Binder design review: the Calditrichota DUF493 protein

The target was a DUF493 domain-containing protein from Calditrichota, possibly one domain of it.

Target sequence: MYKPEKIMIRLNNFMPNIEYPLQWKYSIIGRSLERIDKAVREVVDREYTLQFSHISSRGTYQSFILLVEVESEEMRESIFYDLKKHRDILHVL

Starting minibinder: SREETVYRVLQKVMLDISPRPIPGVEPFIEVDPDFTIAKLVVVIDEEEMKKYSEEEREFIKDNIDEFAEEFREEFEKEGIPFSFEVQ

Modelled complex:
Amino acid sequence: MYKPEKIMIRLNNFMPNIEYPLQWKYSIIGRSLERIDKAVREVVDREYTLQFSHISSRGTYQSFILLVEVESEEMRESIFYDLKKHRDILHVL
Amino acid sequence: SREETVYRVLQKVMLDISPRPIPGVEPFIEVDPDFTIAKLVVVIDEEEMKKYSEEEREFIKDNIDEFAEEFREEFEKEGIPFSFEVQ
């Protein structure tokens, strides 16, 4: 008997339906809340929520969740790349 | 339909997590043809992973685990058994 193949959905190609405006989440790591909050204030010119998430297993980095209401894909992407290039943001997703 | 349910879960999780493609990390949802069981399969390119620092690899792993946990929560709410595998 021939078994049908499983279906594989490649998530890197998945295009969710995004209706603007919406609250967008950025995952960020850095050295401290003080440095990250300063970096975010330099990048985001509107109200945001910045929440501590956890400390890395070795204690050298802290993870944060940034929530921002974004009005367009252009705004969403601009914030991402401005965060990514900031010296105090070690990594952003 | 069961297919519609699976795609609703994908829509919700992909919006909630807002994942960006990470070089060396390829996530897939694997389903049977009848859309009754789901698995998150994350394929890792080890040569690409070597280019990241230890801290970046930990951050990536934590984000993959968050991704898997939300898929688990959403699929299980819909009565779809869920498993997670890194290859």
């Amino acid at each position: 008997m021939y078994k049908p193949e499983k279906i594989m959905i490649r998530l890197n190609n998945f295009m969710p339906n995004i209706e603007y405006p919406l609250q967008w989440k950025y995952s960020i790591i850095g050295r401290s809340l003080e440095r990250i909050d300063k970096a975010v204030r330099e990048v985001v010119d509107r109200e945001y929520t910045l929440q501590f998430s956890h400390i890395s297993s070795r204690g050298t980095y802290q993870s944060f969740i940034l929530l921002v209401e974004v009005e367009s894909e252009e705004m969403r992407e601009s914030i991402f790349y401005d965060l990514k290039k900031h010296r105090d943001i070690l990594h952003v997703l | 339909s069961r297919e519609e349910t699976v795609y609703r879960v994908l829509q919700k999780v992909m919006l909630d997590i807002s994942p960006r493609p990470i070089p060396g990390v390829e996530p897939f949802i694997e389903v049977d043809p009848d859309f009754t069981i789901a698995k998150l399969v994350v394929v890792i390119d080890e040569e690409e992973m070597k280019k990241y620092s230890e801290e970046e690899r930990e951050f990536i792993k934590d984000n993959i685990d968050e991704f898997a946990e939300e898929f688990r929560e959403e699929f299980e709410k819909e009565g779809i058994p869920f498993s997670f595998e890194v290859q």

Every structure and effect described here is a model's prediction, and none has been checked by experiment.

The first candidate carried Y7I, in the binder's first helix, and was predicted to be harmless. The tyrosine had rested against the target's I9 and F14, while the shorter isoleucine only grazed F14. The aromatic ring therefore appeared dispensable, but removing it brought no advantage, and the starting sequence remained the best design so far.

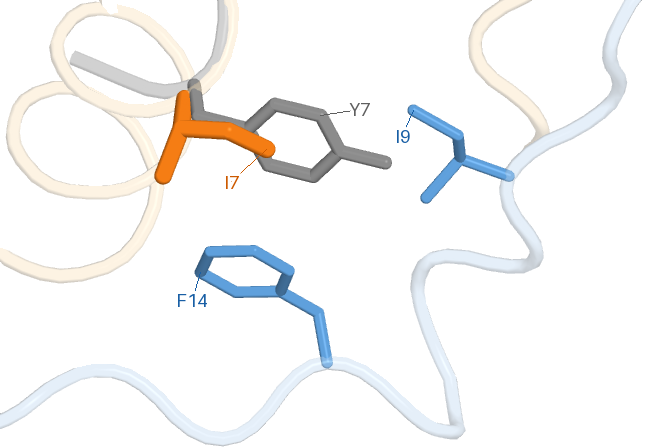
Y7I beside the target's I9 and F14, with the old side chain in gray, the new one in orange and target residues in blue. Each close-up shows one of several predicted models, with close polar atoms joined by dashes; some don't hold up in repeat predictions, and the text doesn't count them.

D62E, in the third helix, left predicted binding about the same. Aspartate had hydrogen-bonded to the target's H54, and glutamate kept that bond while also lying against the histidine. A longer acid fitted, without any evident benefit.

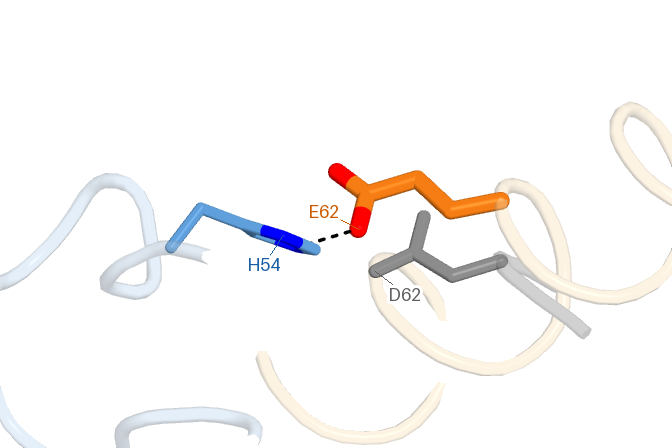
D62E with the target's H54.

The paired swap F28Y/E30K, on the binder's first strand, was predicted to be neutral. Tyrosine kept the phenylalanine's contacts with the target's M8 and R10 but lost I9. Lysine stayed on the target's M8 and left K6, as might be expected of two positive side chains. These positions seemed to accept some variation, including a reversal of charge.

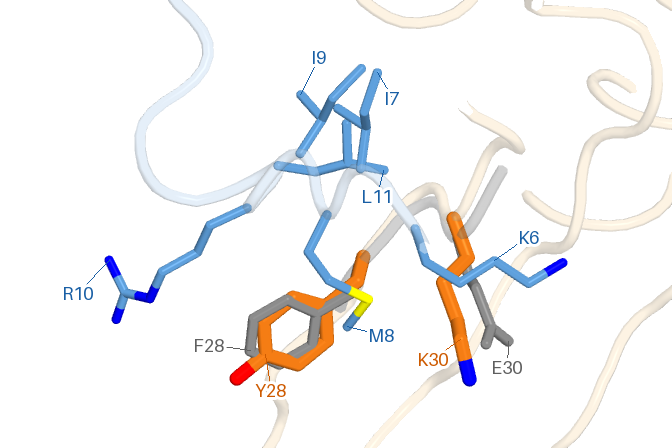
F28Y/E30K along the target's K6 through L11.

With L10A, in the first helix, the binder was predicted to bind more weakly. Leucine had covered the target's I9 and F14, whereas alanine reached only F14. Nearby, the binder's Q11 and M14 lost their packing against the target's N17 and P16, respectively. The leucine's bulk probably helped seat the helix on this hydrophobic patch.

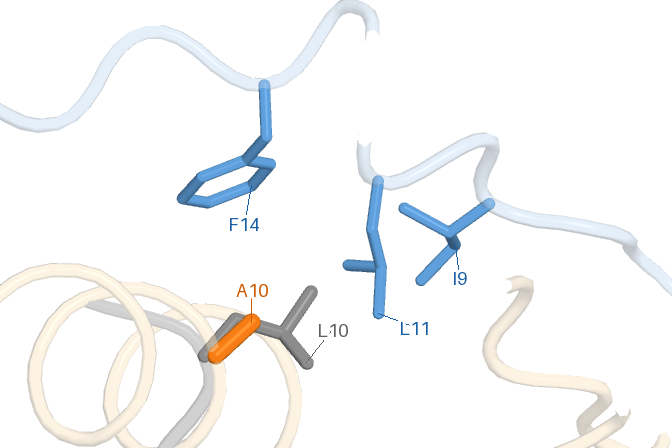
L10A near the target's I9, L11 and F14.

L10K, at the same position, was predicted to be harmful. Lysine exchanged the leucine's packing for a hydrogen bond to the backbone of the target's F14. The binder shifted, and its Y7 came away from the target's I9 and F14. Together with the alanine result, this suggested that the site needed both size and nonpolar character.

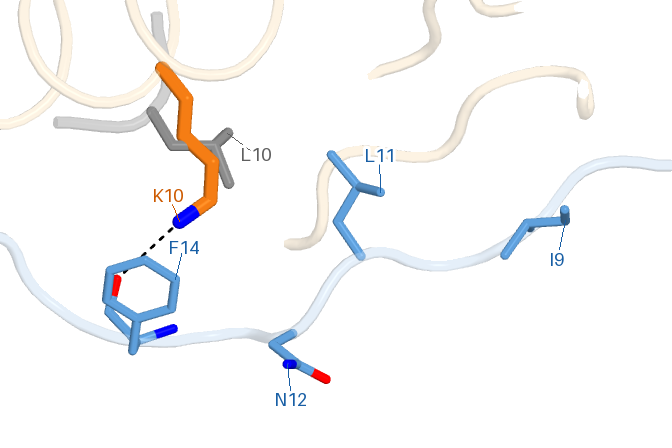
L10K among the target's I9, L11, N12 and F14.

The next candidate combined V31F in the first strand with E58Y in the third helix, and predicted binding hardly changed. Phenylalanine preserved the backbone hydrogen bond to the target's I7, though not the valine's packing there. Tyrosine still lay against the target's S56 and S57 but gave up the glutamate's hydrogen bonds to S57. Those bonds did not appear essential in this combination.

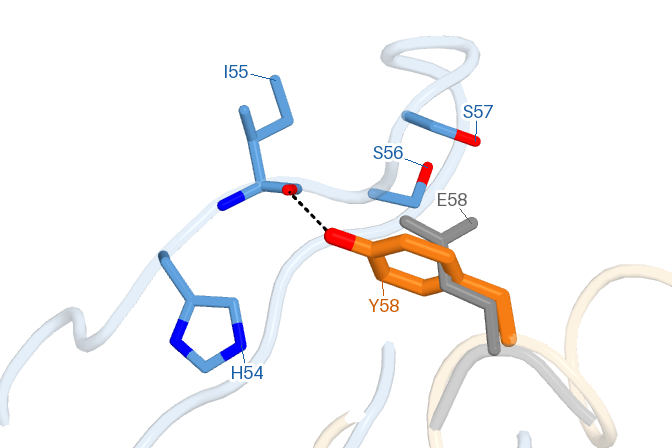
E58Y beside the target's H54, I55, S56 and S57.

F35L/E58T was predicted to destabilize the complex. The binder's F35, in a loop, had leaned on the target's I7, and E58 had engaged the target's S56 and S57. Neither shorter replacement held a steady contact, and the binder's V31 also lost its packing on I7. Insufficient reach was a plausible cause at either site, but the two could not be separated.

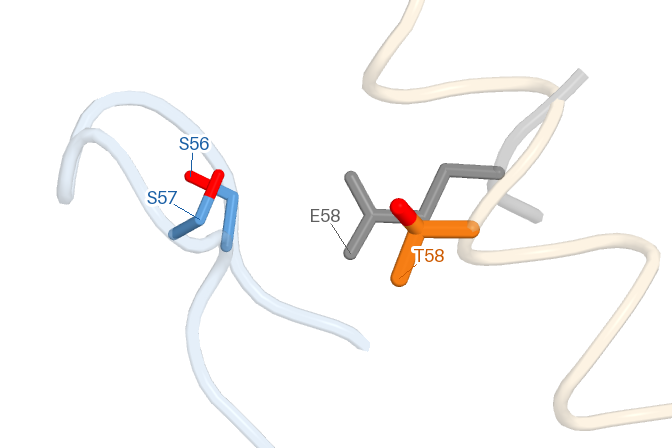
E58T near the target's S56 and S57.

For F28R/F71D, the prediction was weaker binding. Arginine replaced a ring that had spanned the target's M8, I9 and R10, and put a positive charge close to R10. In the third helix, aspartate lost the phenylalanine's contact with the target's L11. The binder adopted a different pose, so either charge repulsion or lost hydrophobic cover could have contributed.

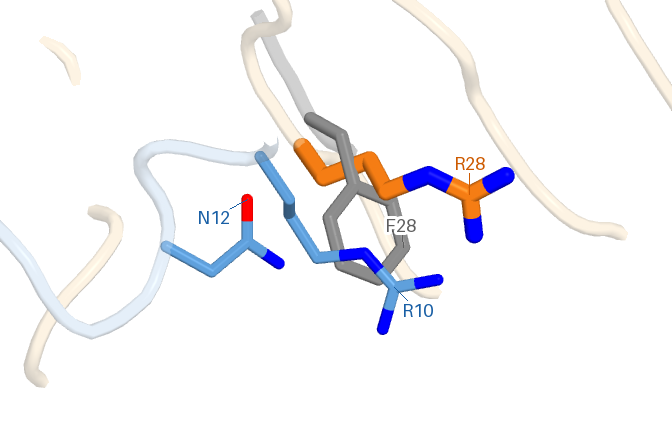
F28R with the target's R10 and N12, the old binder overlaid on the new pose.

Q11N/M14L, both in the first helix, was predicted to be harmless. Asparagine retained the glutamine's contact with the target's P16 and its hydrogen bond to the N17 backbone, although it no longer packed against N17. Leucine kept the methionine's hold on the target's F14 and P16 but not L11. Farther away, the binder's F59 moved toward the target's S56, Y61 and S63. Both swaps conserved the original chemistry, which probably explained the tolerance.

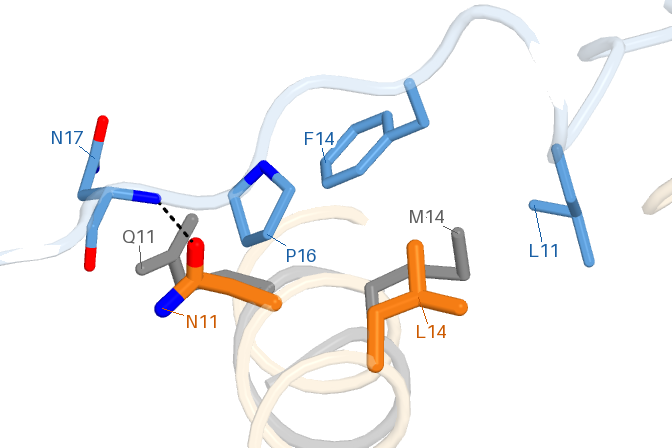
Q11N/M14L with the target's L11, F14, P16 and N17.

Predicted binding stayed roughly level with E55M/E56A, which removed neighboring acids from the third helix. Methionine kept the contact with the target's Y61 and added L90. Alanine settled against the target's H91, which the glutamate had only brushed. Neither negative charge seemed necessary, yet the added contacts did not displace the starting design.

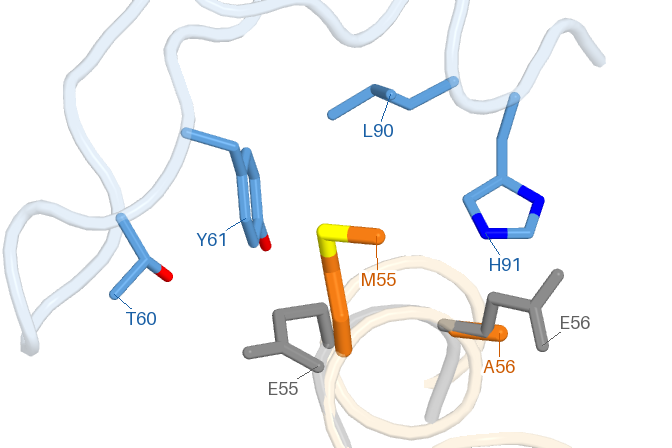
E55M/E56A near the target's T60, Y61, L90 and H91.

E58M/F59K, also in the third helix, was predicted to bind much more weakly. The binder's F59 had sat on a broad surface formed by the target's S27, I28, I29, H91, V92 and L93, of which lysine retained only I29. Methionine lost the hydrogen bonds to the target's S57 and scarcely reached it. Since the E58Y candidate had tolerated losing those bonds, replacing the ring with a charge was the likelier cause, though it was not isolated.

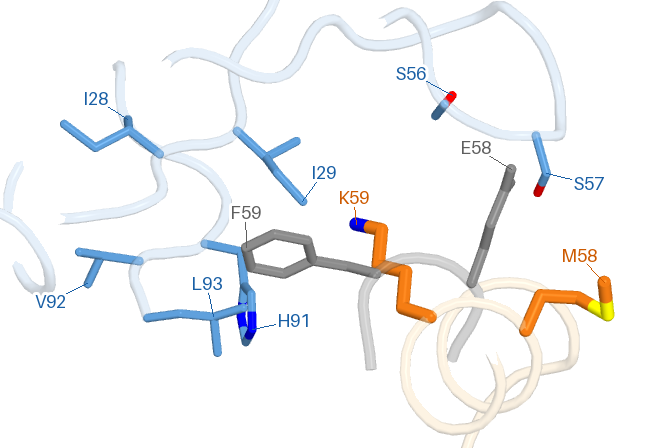
E58M/F59K with the target's I28, I29, S56, S57, H91, V92 and L93.

I29E/E30T, in the first strand, was predicted to be severely harmful. The binder's I29 had paired its backbone with the target's I9 and packed against L11, while E30 had touched the target's K6 and M8. The variant could not be placed reliably, so its contacts were unknown. Position 30 had already accepted lysine, which cast more suspicion on putting an acid beside the target's hydrophobic L11.

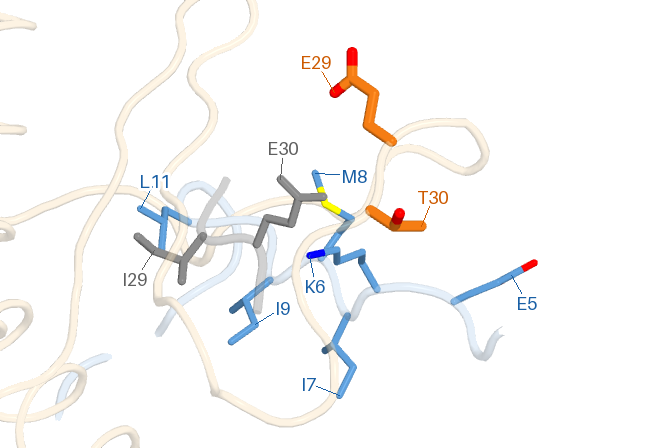
I29E/E30T overlaid on the earlier pose, beside the target's E5 through I9 and L11.

The complex was predicted to be destabilized by S18L/E55A. The serine, in the loop after the first helix, had nestled against the target's W24, but leucine made no lasting contact. Alanine still touched the target's Y61, while the binder's nearby E58 lost its packing on the target's S56 and S57. The loop may have needed a small residue, although the contacts did not establish which swap was responsible.

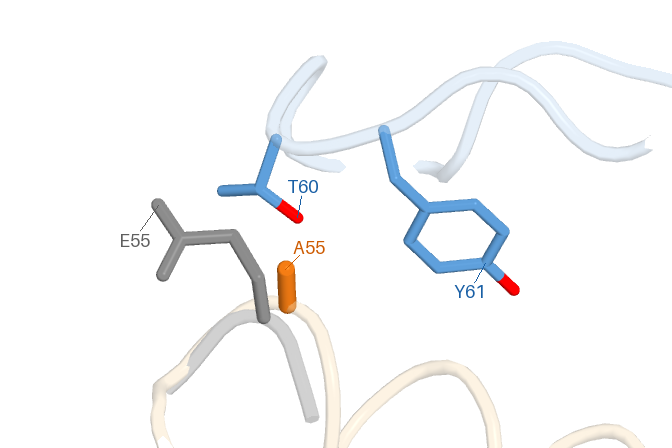
E55A near the target's T60 and Y61.

R20K/E55K was also predicted to weaken binding. In the loop, lysine preserved the arginine's salt bridge to the target's E77 and its contact with F80, but came close to the target's R76. The lysine at position 55 left the target's Y61 and approached R31. Each swap thus placed a positive charge near a target arginine, and repulsion at either could have mattered.

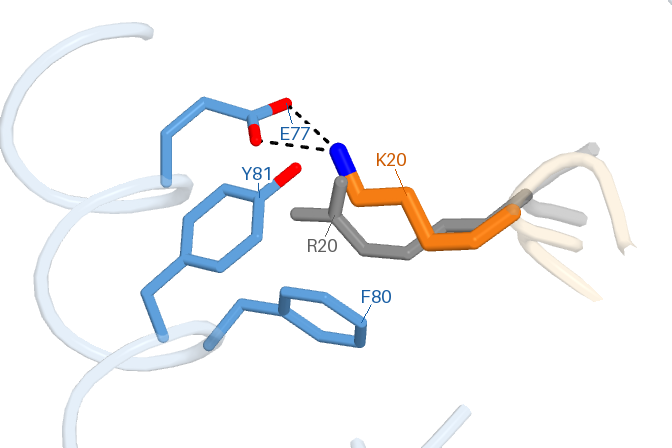
R20K with the target's E77, F80 and Y81.

F59W alone made no clear difference to predicted binding. Tryptophan covered the same target surface as phenylalanine, including I29, H91 and L93, and added a hydrogen bond to the target's S63. The site evidently had room for a larger aromatic group, but the starting sequence was still the best design so far.

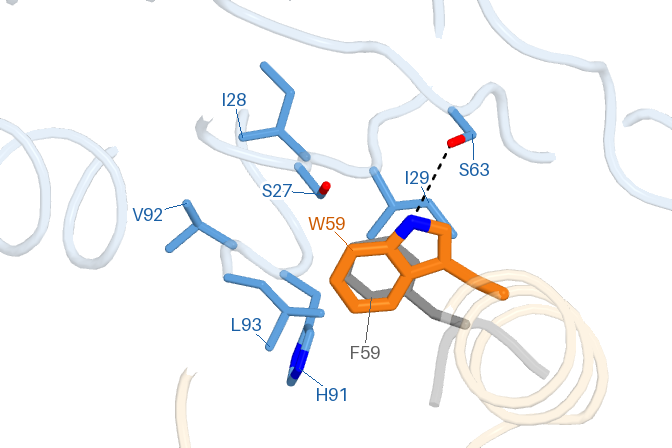
F59W against the target's S27, I28, I29, S63, H91, V92 and L93.

The candidate carrying Q11N/E56I was predicted to bind much more tightly. Asparagine again kept the contact with the target's P16 and the bond to the N17 backbone. Where E56 had only skimmed the target's H91, isoleucine packed against I29, L90 and H91, and the binder's F59 moved toward the target's H54 and S56. Q11N and a similar movement of F59 had appeared earlier without benefit, as had alanine at position 56. A larger hydrophobic group filling this patch was therefore the likeliest explanation, though E56I was never tried alone. Both swaps were carried forward in the new best design so far.

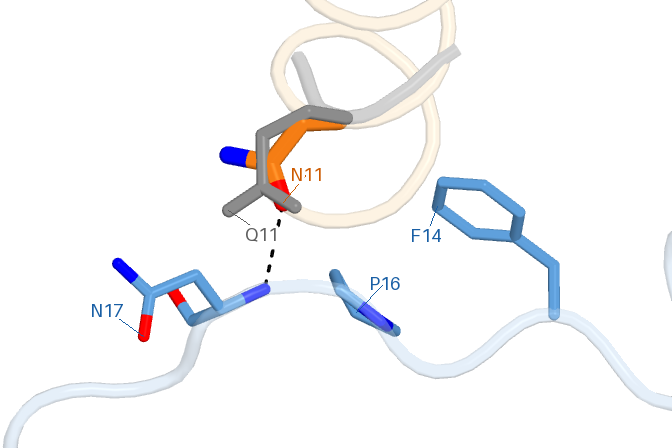
Q11N with the target's F14, P16 and N17.

Added to that design, D62F was predicted to be helpful. Phenylalanine gave up the aspartate's hydrogen bond to the target's H54 but kept packing against it. A ring may have suited the histidine's flat face better than an acid did, consistent with the earlier lack of gain from glutamate. The binder's D16 and S18 also formed hydrogen bonds with the target's distant K25, which the local change did not readily explain. The swap was kept.

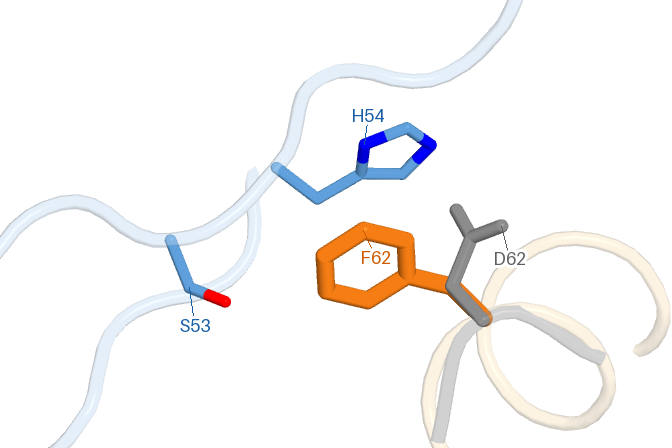
D62F beside the target's S53 and H54.

The best design overall carried Q11N/E56I/D62F and was predicted to bind much more tightly than the start, with a confidently modelled interface.

Final sequence: SREETVYRVLNKVMLDISPRPIPGVEPFIEVDPDFTIAKLVVVIDEEEMKKYSEEIREFIKFNIDEFAEEFREEFEKEGIPFSFEVQ

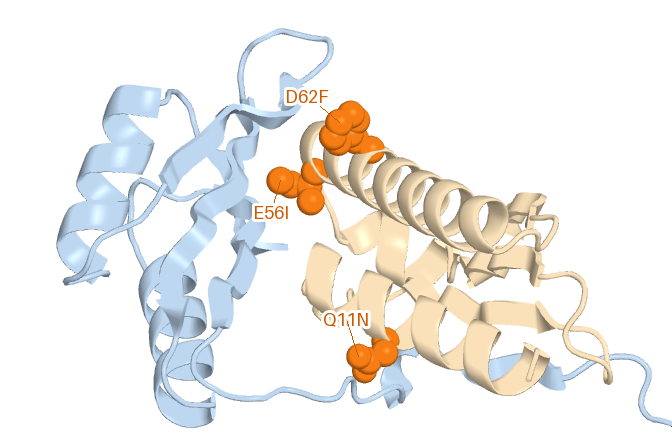
The final complex, with the target in pale blue, the binder in pale orange and side chains that differ from the start as orange spheres.

The predictions favored a binder that paired its first strand, through P27, I29 and V31, with the backbone of the target's L11, I9 and I7, and covered those side chains with hydrophobic residues. A bulky nonpolar residue at binder position 10 had the most direct support, with I29, F35 and F71 implicated only through paired swaps. On the third helix, the favored set was isoleucine at 56 against the target's I29, L90 and H91, an aromatic at 59, and phenylalanine at 62 against the target's H54. The favored design also kept a small S18 beside the target's W24, an amide at 11 bonded to the target's N17 backbone, and R20 paired with the target's E77.

Binder positions 7, 14 and 30 appeared more forgiving. The predictions argued against shrinking L10, putting charges at binder positions 10, 29, 59 or 71, and bringing positive side chains near the target's R10, R31 or R76, although only the position 10 effects were isolated.